# Side-chain substitutions at a nanobody interface with a MerR family regulator

## The starting interface

The starting design is a 126-residue nanobody (VHH) modelled against a MerR family transcriptional regulator from Actinomycetes. The target sequence may represent a single domain of that protein.

Target sequence: MRIGALSRETGVSPRLLRYYEEQGLLTSFREEGGHRRYGQDAPVVVRRIRTLLAAGLPTKVIRDVLPCASGSGEVLDACTLGHLRDRLAALEQQLTEIRTARDSLAALVAATEHAEQTAPLAGAA

Starting nanobody: QVQLVESGGGPVEAGGSLRLSCAASGRTLSNYAMAWFRQAPGKEREFLSVLLWQDDFTSIADSVKGRFTMSRDPAKITVYLQMNGLKPEDTAVYYCAAGPITITWNDDSPSSYDDWGQGTQVTVSS

This is the structural model for those sequences.
């Protein structure tokens, strides 16, 4: 397929598709006439790249794990598992920190609301 | 959410240069894209450049390639747009934008960016 069709199918701009190619993540070939062409599996590869980017993996790591990836593009192969586990652990740590901050703020809001209710009632009484 | 403060716009003569700055604050920019757009009166916002923060990767729109470059200073959490060889048709409001790189993120789509600066006017006189 040509870059325009790949772009429409994946929702990725032609500029980003060329970037992925320059980074060694996506492969194209030239047909007669010099037009850039992509194989039947290119949409699956692009979806894998986007899934890994959305998970927060750096491009260098994505390059290392893409040769391991197979299947429909909805499930990544087990050989990516170490990188995914490391990223997941980092995300779990961030979630814990955010949860702690939310709980602390919620406690402050509740205490402030109680003080406001108590103070006006005591003053108005 | 990312707070963006642009600076460096103003009047400039044709052929001149300007360097726009956009300072970011409010959260960590890992897995974020930052971009420059511009909007001339009566036109849609035009994508100019993108920087992927984690990789320090930049890409420039074909319309300004060779004249504009994007860079960053990670210590100041700031991106720059260096504009050389300015022309009257470069007159526009220039916007800095930031957004997380999601599965639906696209570099040249304004809707992919959650946070926008107020814009800085660049006016190129002939």
């Amino acid at each position: 397929m040509r870059i325009g069709a790949l772009s429409r199918e994946t929702g990725v701009s032609p500029r980003l598709l060329r970037y992925y190619e320059e980074q060694g993540l996506l492969t194209s070939f030239r047909e007669e006439g010099g037009h850039r062409r992509y194989g039947q599996d290119a949409p699956v590869v692009v979806r894998r790249i986007r899934t890994l980017l959305a998970a927060g993996l750096p491009t260098k790591v994505i390059r290392d794990v893409l040769p391991c990836a197979s299947g429909s593009g909805e499930v990544l192969d087990a050989c990516t598992l170490g990188h995914l586990r490391d990223r997941l652990a980092a995300l779990e740590q961030q979630l814990t920190e955010i949860r702690t901050a939310r709980d602390s703020l919620a406690a402050l809001v509740a205490a402030t609301e109680h003080a406001e209710q108590t103070a006006p009632l005591a003053g108005a009484a | 959410q990312v707070q963006l403060v642009e600076s460096g716009g103003g009047p400039v003569e044709a052929g001149g240069s300007l360097r726009l700055s956009c300072a970011a604050s409010g959260r960590t920019l890992s897995n974020y894209a930052m971009a420059w757009f511009r909007q001339a009166p009566g036109k849609e916002r035009e994508f100019l450049s993108v920087l992927l923060w984690q990789d320090d990767f930049t890409s420039i729109a074909d319309s300004v390639k060779g004249r504009f470059t994007m860079s960053r200073d990670p210590a100041k959490i700031t991106v720059y747009l260096q504009m050389n060889g300015l022309k009257p048709e470069d007159t526009a409001v220039y916007y800095c934008a930031a957004g997380p790189i999601t599965i639906t993120w696209n570099d040249d789509s304004p809707s992919s960016y959650d946070d926008w600066g107020q814009g800085t006017q660049v006016t190129v006189s002939s």

All structures and binding effects described here are predictions, and none of the nanobodies has been made or assayed. Residues are numbered sequentially along each chain, not by an antibody scheme.

In CDR2, Phe57 rests against target Tyr19, Asp55 hydrogen-bonds to target Thr59, and Gln54 contacts target Gly56 and Pro58. In CDR3, the backbones of Ile103 and Trp105 hydrogen-bond to target Arg50, while Asn106 meets the target loop around Ser13. The neighbouring Asp107 and Asp108 form salt bridges with target Arg15, a helix residue that also touches the nanobody's framework at Phe47.

Each variant is compared with the parent sequence, meaning the best design up to that point.

## CDR2 and CDR3 across the target surface

The first variant is D55L/W105V. In the parent sequence, binder Asp55 lies against target Thr59 and hydrogen-bonds to its side chain and backbone. Binder Trp105 covers target Leu16, with its backbone bonded to target Arg50. Predicted affinity is far lower, and the model finds no reliable placement for the nanobody. Leucine cannot make the aspartate's hydrogen bonds and valine offers much less surface than tryptophan, so either substitution could be responsible.

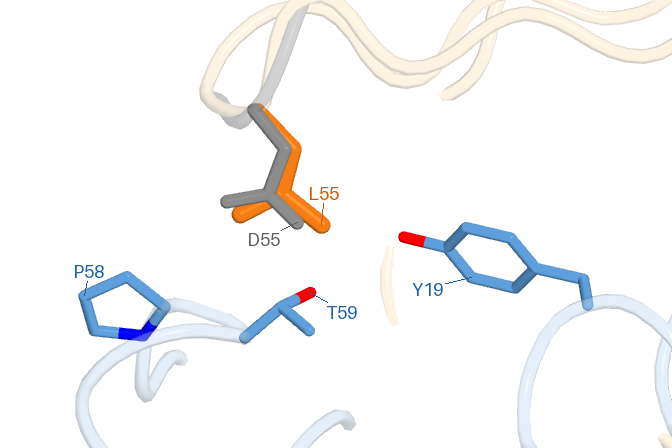
D55L is overlaid on the parent's pose, with the old side chain in gray, the new one in orange and target Tyr19, Pro58 and Thr59 in blue. Throughout, dashed lines are the polar contacts of just the one model drawn; the text follows the consensus of the predictions, so the two can differ.

F57W/D108E enlarges the binder ring that rests on target Tyr19 and lengthens an acid paired with target Arg15. By the model, this variant is more likely to bind, and it becomes the parent sequence. Trp57 keeps the Tyr19 contact and adds a hydrogen bond to target Glu22, while Glu108 preserves the salt bridge. Binder Asp55 gains a hydrogen bond to Tyr19, although binder Gln54, Asp55 and Asn106 lose bonds to the target backbone at Gly56, Thr59 and Gly11, respectively. The indole NH, a donor that phenylalanine lacks, plausibly helps, but the longer acid may also contribute.

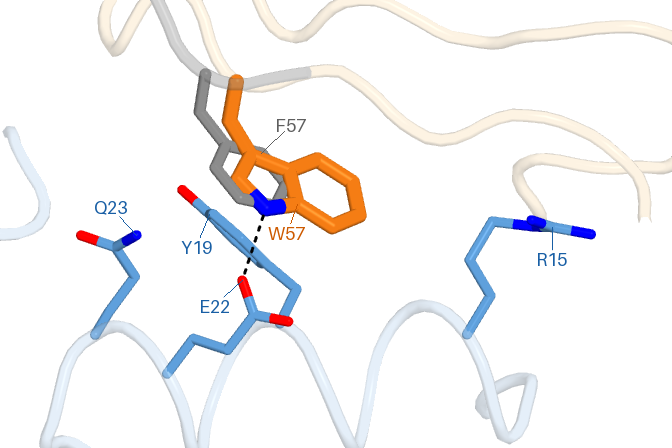
F57W is shown with target Arg15, Tyr19, Glu22 and Gln23.

I101L alters a CDR3 residue that only grazes target Leu53 and Ala54. Predicted affinity is essentially unchanged, and Ile101 stays. Leucine makes the same marginal contacts, which suggests that the position of the side-chain branch matters little at this edge of the interface.

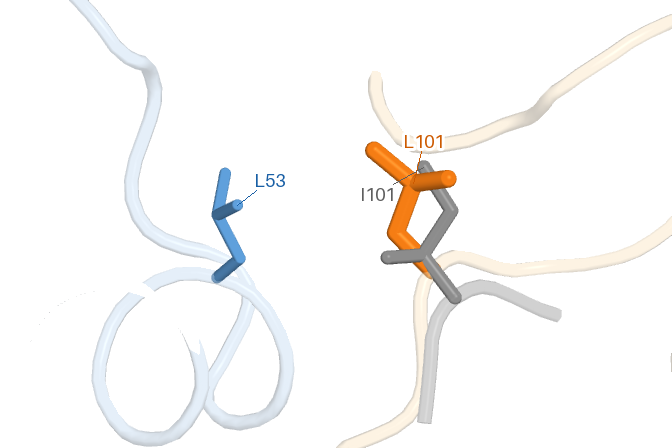
I101L is shown beside target Leu53.

W57F/P100R restores phenylalanine where binder Trp57 contacts target Tyr19 and Glu22, and replaces a CDR3 proline that has no persistent target contact. The model rates this variant less likely to bind, so it is not kept. Phe57 still meets Tyr19 but loses the Glu22 hydrogen bond, and Arg100 finds no stable partner. Binder Asp55 and Asn106 recover their bonds to the target backbone, and binder Glu108 now touches target Ser13. The result fits a useful role for the indole, although removing proline could also loosen CDR3.

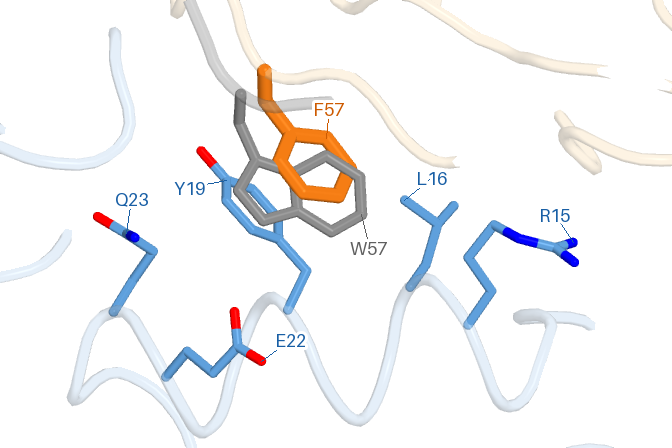
W57F appears among target Arg15, Leu16, Tyr19, Glu22 and Gln23.

## Along the target helix from Arg15 to Tyr19

D107A shortens a binder residue that hydrogen-bonds to target Ser13, pairs with target Arg15 and lies against target Leu16. The variant has a much lower predicted affinity. No dependable pose emerges, so its contacts cannot be assigned. Because this substitution is made alone, it points to the Asp107 carboxylate as a likely anchor where the target's loop meets the helix.

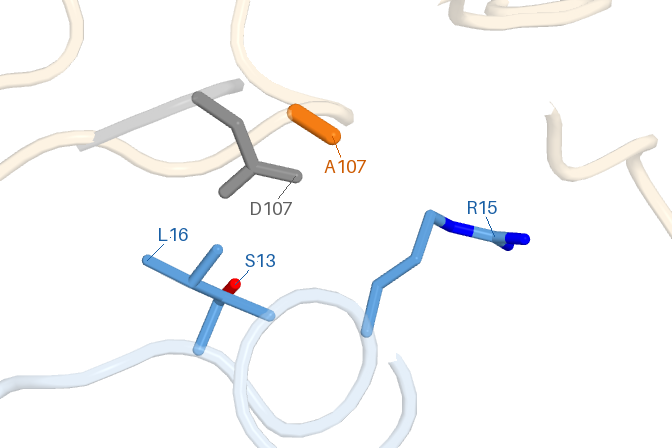
D107A is shown with target Ser13, Arg15 and Leu16.

L52P places proline in CDR2, where the leucine presses against target Tyr19. By the model, binding is far less likely, and the complex has no well-defined arrangement. Proline has less reach, lacks a backbone NH and restricts the chain, so it may both remove the contact and distort CDR2.

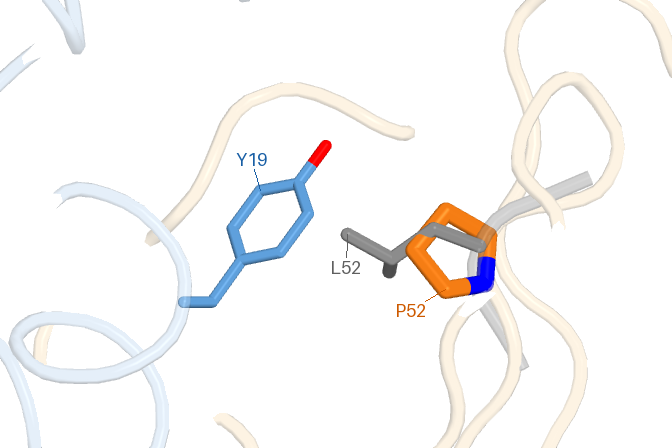
L52P is superimposed on the parent's pose beside target Tyr19.

L52I exchanges the same leucine, in contact with target Tyr19, for its isomer. Predicted affinity is higher, and the substitution enters the parent sequence. Ile52 maintains the Tyr19 contact, binder Gln54 gains a hydrogen bond to the backbone of target Thr59, and binder Asp55 now touches target Gln23. The β-branched side chain may keep the hydrophobic contact while settling CDR2 into a better-fitting shape.

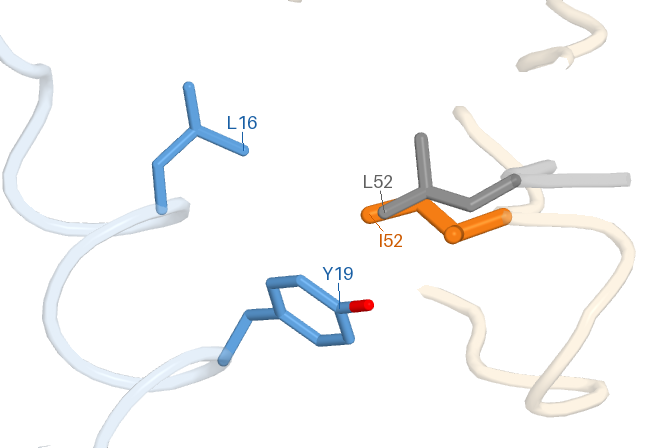
L52I is drawn with target Leu16 and Tyr19.

D107L/E108Q neutralizes the binder acids that form salt bridges with target Arg15. Asp107 also contacts target Ser13 and Leu16. This variant is much less likely to bind, by the model, and cannot be positioned with confidence. Loss of charge pairing is a probable cause, but the sensitivity of position 107 alone leaves the effect of E108Q unknown.

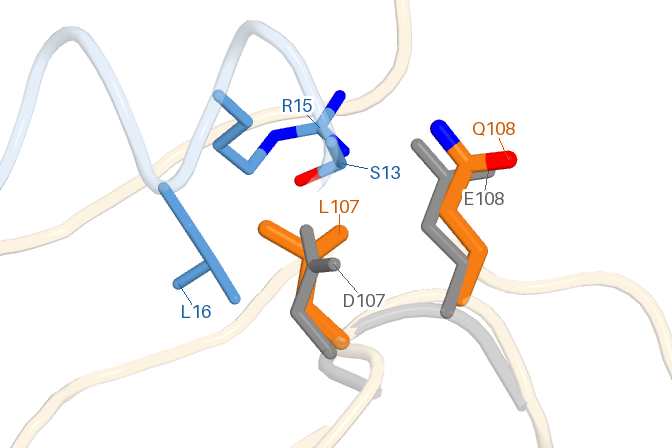
D107L/E108Q is laid onto the parent's pose near target Ser13, Arg15 and Leu16.

W105F puts a smaller aromatic ring where binder Trp105 covers target Leu16 and bonds through its backbone to target Arg50. The result is a higher predicted affinity, and Phe105 is carried forward. The same interactions persist, so the contacts do not explain the gain. Phenylalanine may simply fit the available space more comfortably.

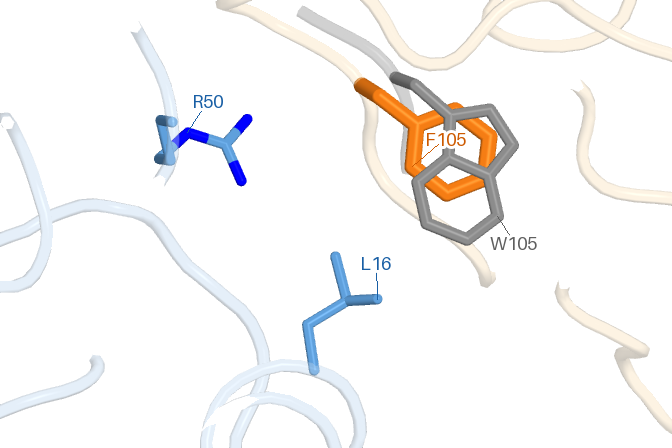
W105F is shown with target Leu16 and Arg50.

## Around target Thr59, Arg50 and Ser13

D55N/T102D removes a charge from CDR2 and adds one to CDR3. Binder Asp55 hydrogen-bonds to target Tyr19 and Thr59 and nestles against them and Gln23, whereas binder Thr102 only brushes target Arg50 and Ala54. Predicted affinity is far lower than for the parent sequence. Asn55 hydrogen-bonds to Tyr19 and Gln23 but loses Thr59, and Asp102 remains peripheral. The missing Thr59 contact is a plausible cause, though a cost from Asp102 cannot be excluded.

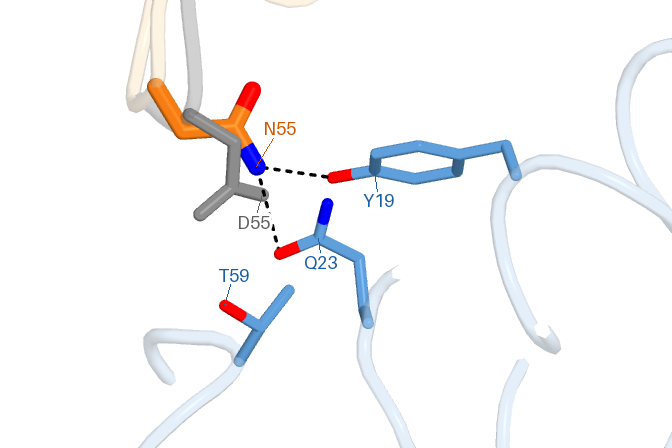
D55N appears with target Tyr19, Gln23 and Thr59.

T104Q lengthens a CDR3 side chain that makes only glancing contact with target Arg50. The model finds the variant about as likely to bind as the parent sequence, which keeps Thr104. Glutamine engages Arg50 no more closely, suggesting that neither side chain contributes much.

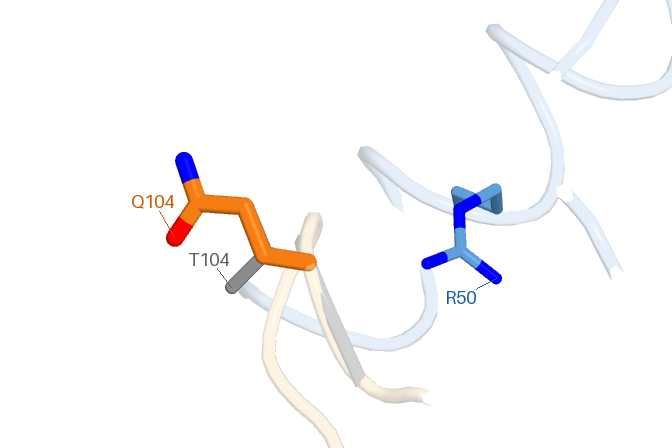
T104Q is shown beside target Arg50.

Q54R introduces a positive charge where binder Gln54 hydrogen-bonds to the backbone of target Thr59. Predicted affinity stays about level, and the substitution is not adopted. Arg54 instead bonds to the target backbone at Leu53 and Leu57 and leans on Leu53, while binder Asn31 loses its own bond to the Leu53 backbone. The gains and losses appear to cancel.

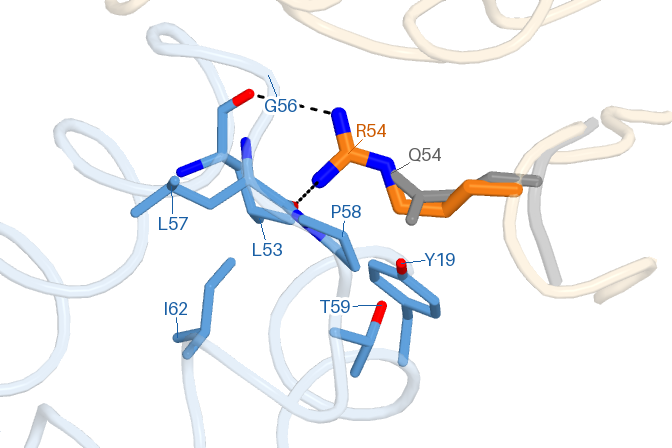
Q54R is drawn among target Tyr19, Leu53, Gly56, Leu57, Pro58, Thr59 and Ile62.

D55E adds a methylene group to the binder acid that sits among target Tyr19, Gln23 and Thr59. Binding is less likely, by the model, and Asp55 is retained. Glu55 still hydrogen-bonds to Tyr19 and Thr59 but no longer packs against the tyrosine. Binder Gln54 also trades its bond to the Thr59 backbone for contact with target Pro58. Since the charge is conserved, the extra length probably disturbs the local fit.

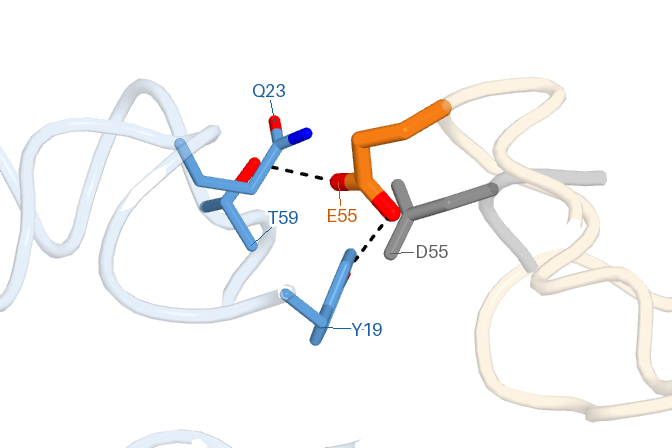
D55E is shown with target Tyr19, Gln23 and Thr59.

I101F/D107Q changes separate parts of CDR3. Ile101 scarcely reaches target Leu53 and Ala54, whereas Asp107 hydrogen-bonds to target Ser13, forms a salt bridge with target Arg15, and lies against Arg15 and Leu16. A much lower predicted affinity follows. Phe101 now rests on Leu53, and Gln107 keeps the Ser13 bond and still touches Arg15, but the salt bridge and Leu16 contact are gone. Binder Trp57 also loses contact with Arg15. Together with D107A, this suggests that position 107 needs its short, charged side chain, although the effect of Phe101 is not isolated.

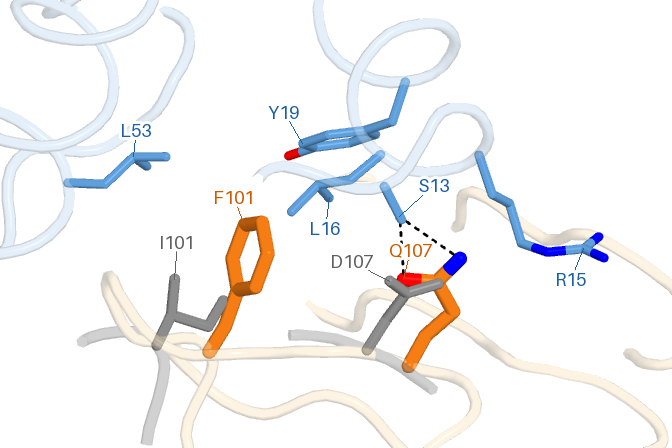
I101F/D107Q appears with target Ser13, Arg15, Leu16, Tyr19 and Leu53.

D55R reverses the charge of the binder aspartate that hydrogen-bonds to target Tyr19 and Thr59 and touches target Gln23. The model rates this variant far less likely to bind and gives it no trustworthy pose. Arginine is a long hydrogen-bond donor, probably a poor match for a site that accommodates a compact acceptor.

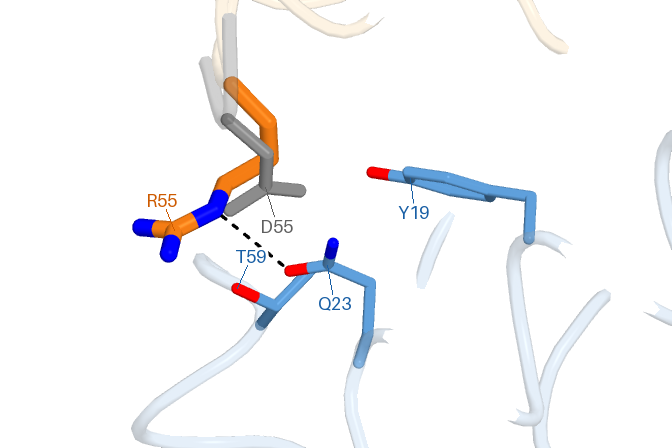
D55R is drawn with target Tyr19, Gln23 and Thr59.

## The interface as a whole

The best design carries L52I/F57W/W105F/D108E. Its predicted affinity is far higher than that of the starting design, and its interface is modelled with moderate confidence.

Final nanobody: QVQLVESGGGPVEAGGSLRLSCAASGRTLSNYAMAWFRQAPGKEREFLSVLIWQDDWTSIADSVKGRFTMSRDPAKITVYLQMNGLKPEDTAVYYCAAGPITITFNDESPSSYDDWGQGTQVTVSS

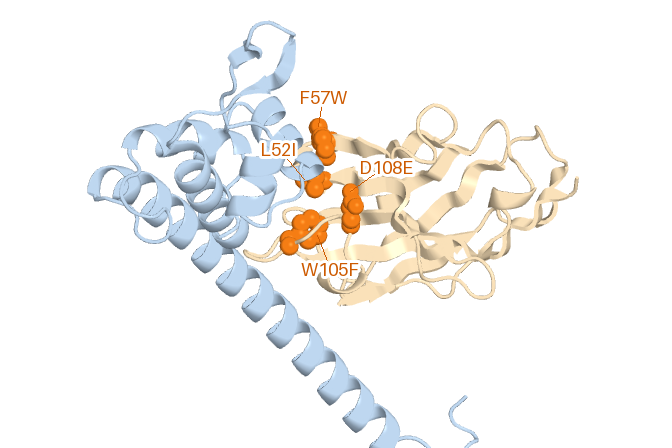
The final complex shows the target in pale blue and the binder in pale orange, with side chains that differ from the start as orange spheres.

The predictions favor short acids at binder positions 55 and 107. Asp55 links target Tyr19 and Thr59, while Asp107 engages target Ser13, Arg15 and Leu16. Every variant that replaces either has lower predicted affinity, even the conservative D55E. Target Arg15 is a hub: it also pairs with binder Glu108, lies against binder Phe47 and Trp57, and hydrogen-bonds to binder Ser59 and the Ile60 backbone.

Around these polar contacts, the model prefers isoleucine at binder position 52, against target Tyr19, and phenylalanine at 105, against target Leu16. An aromatic donor at 57 appears to suit target Tyr19 and Glu22, although it is never varied alone. Target Arg50 is held by the backbone of binder residues 103 and 105, so the shape of CDR3 is probably worth preserving. I101L, T104Q and Q54R offer no clear predicted gain.

The predictions argue against proline at binder position 52, a longer or positively charged residue at 55, and removal of the carboxylate at 107. Neutral residues at 55 and valine at 105 also warrant caution, though the evidence against them comes only from paired substitutions.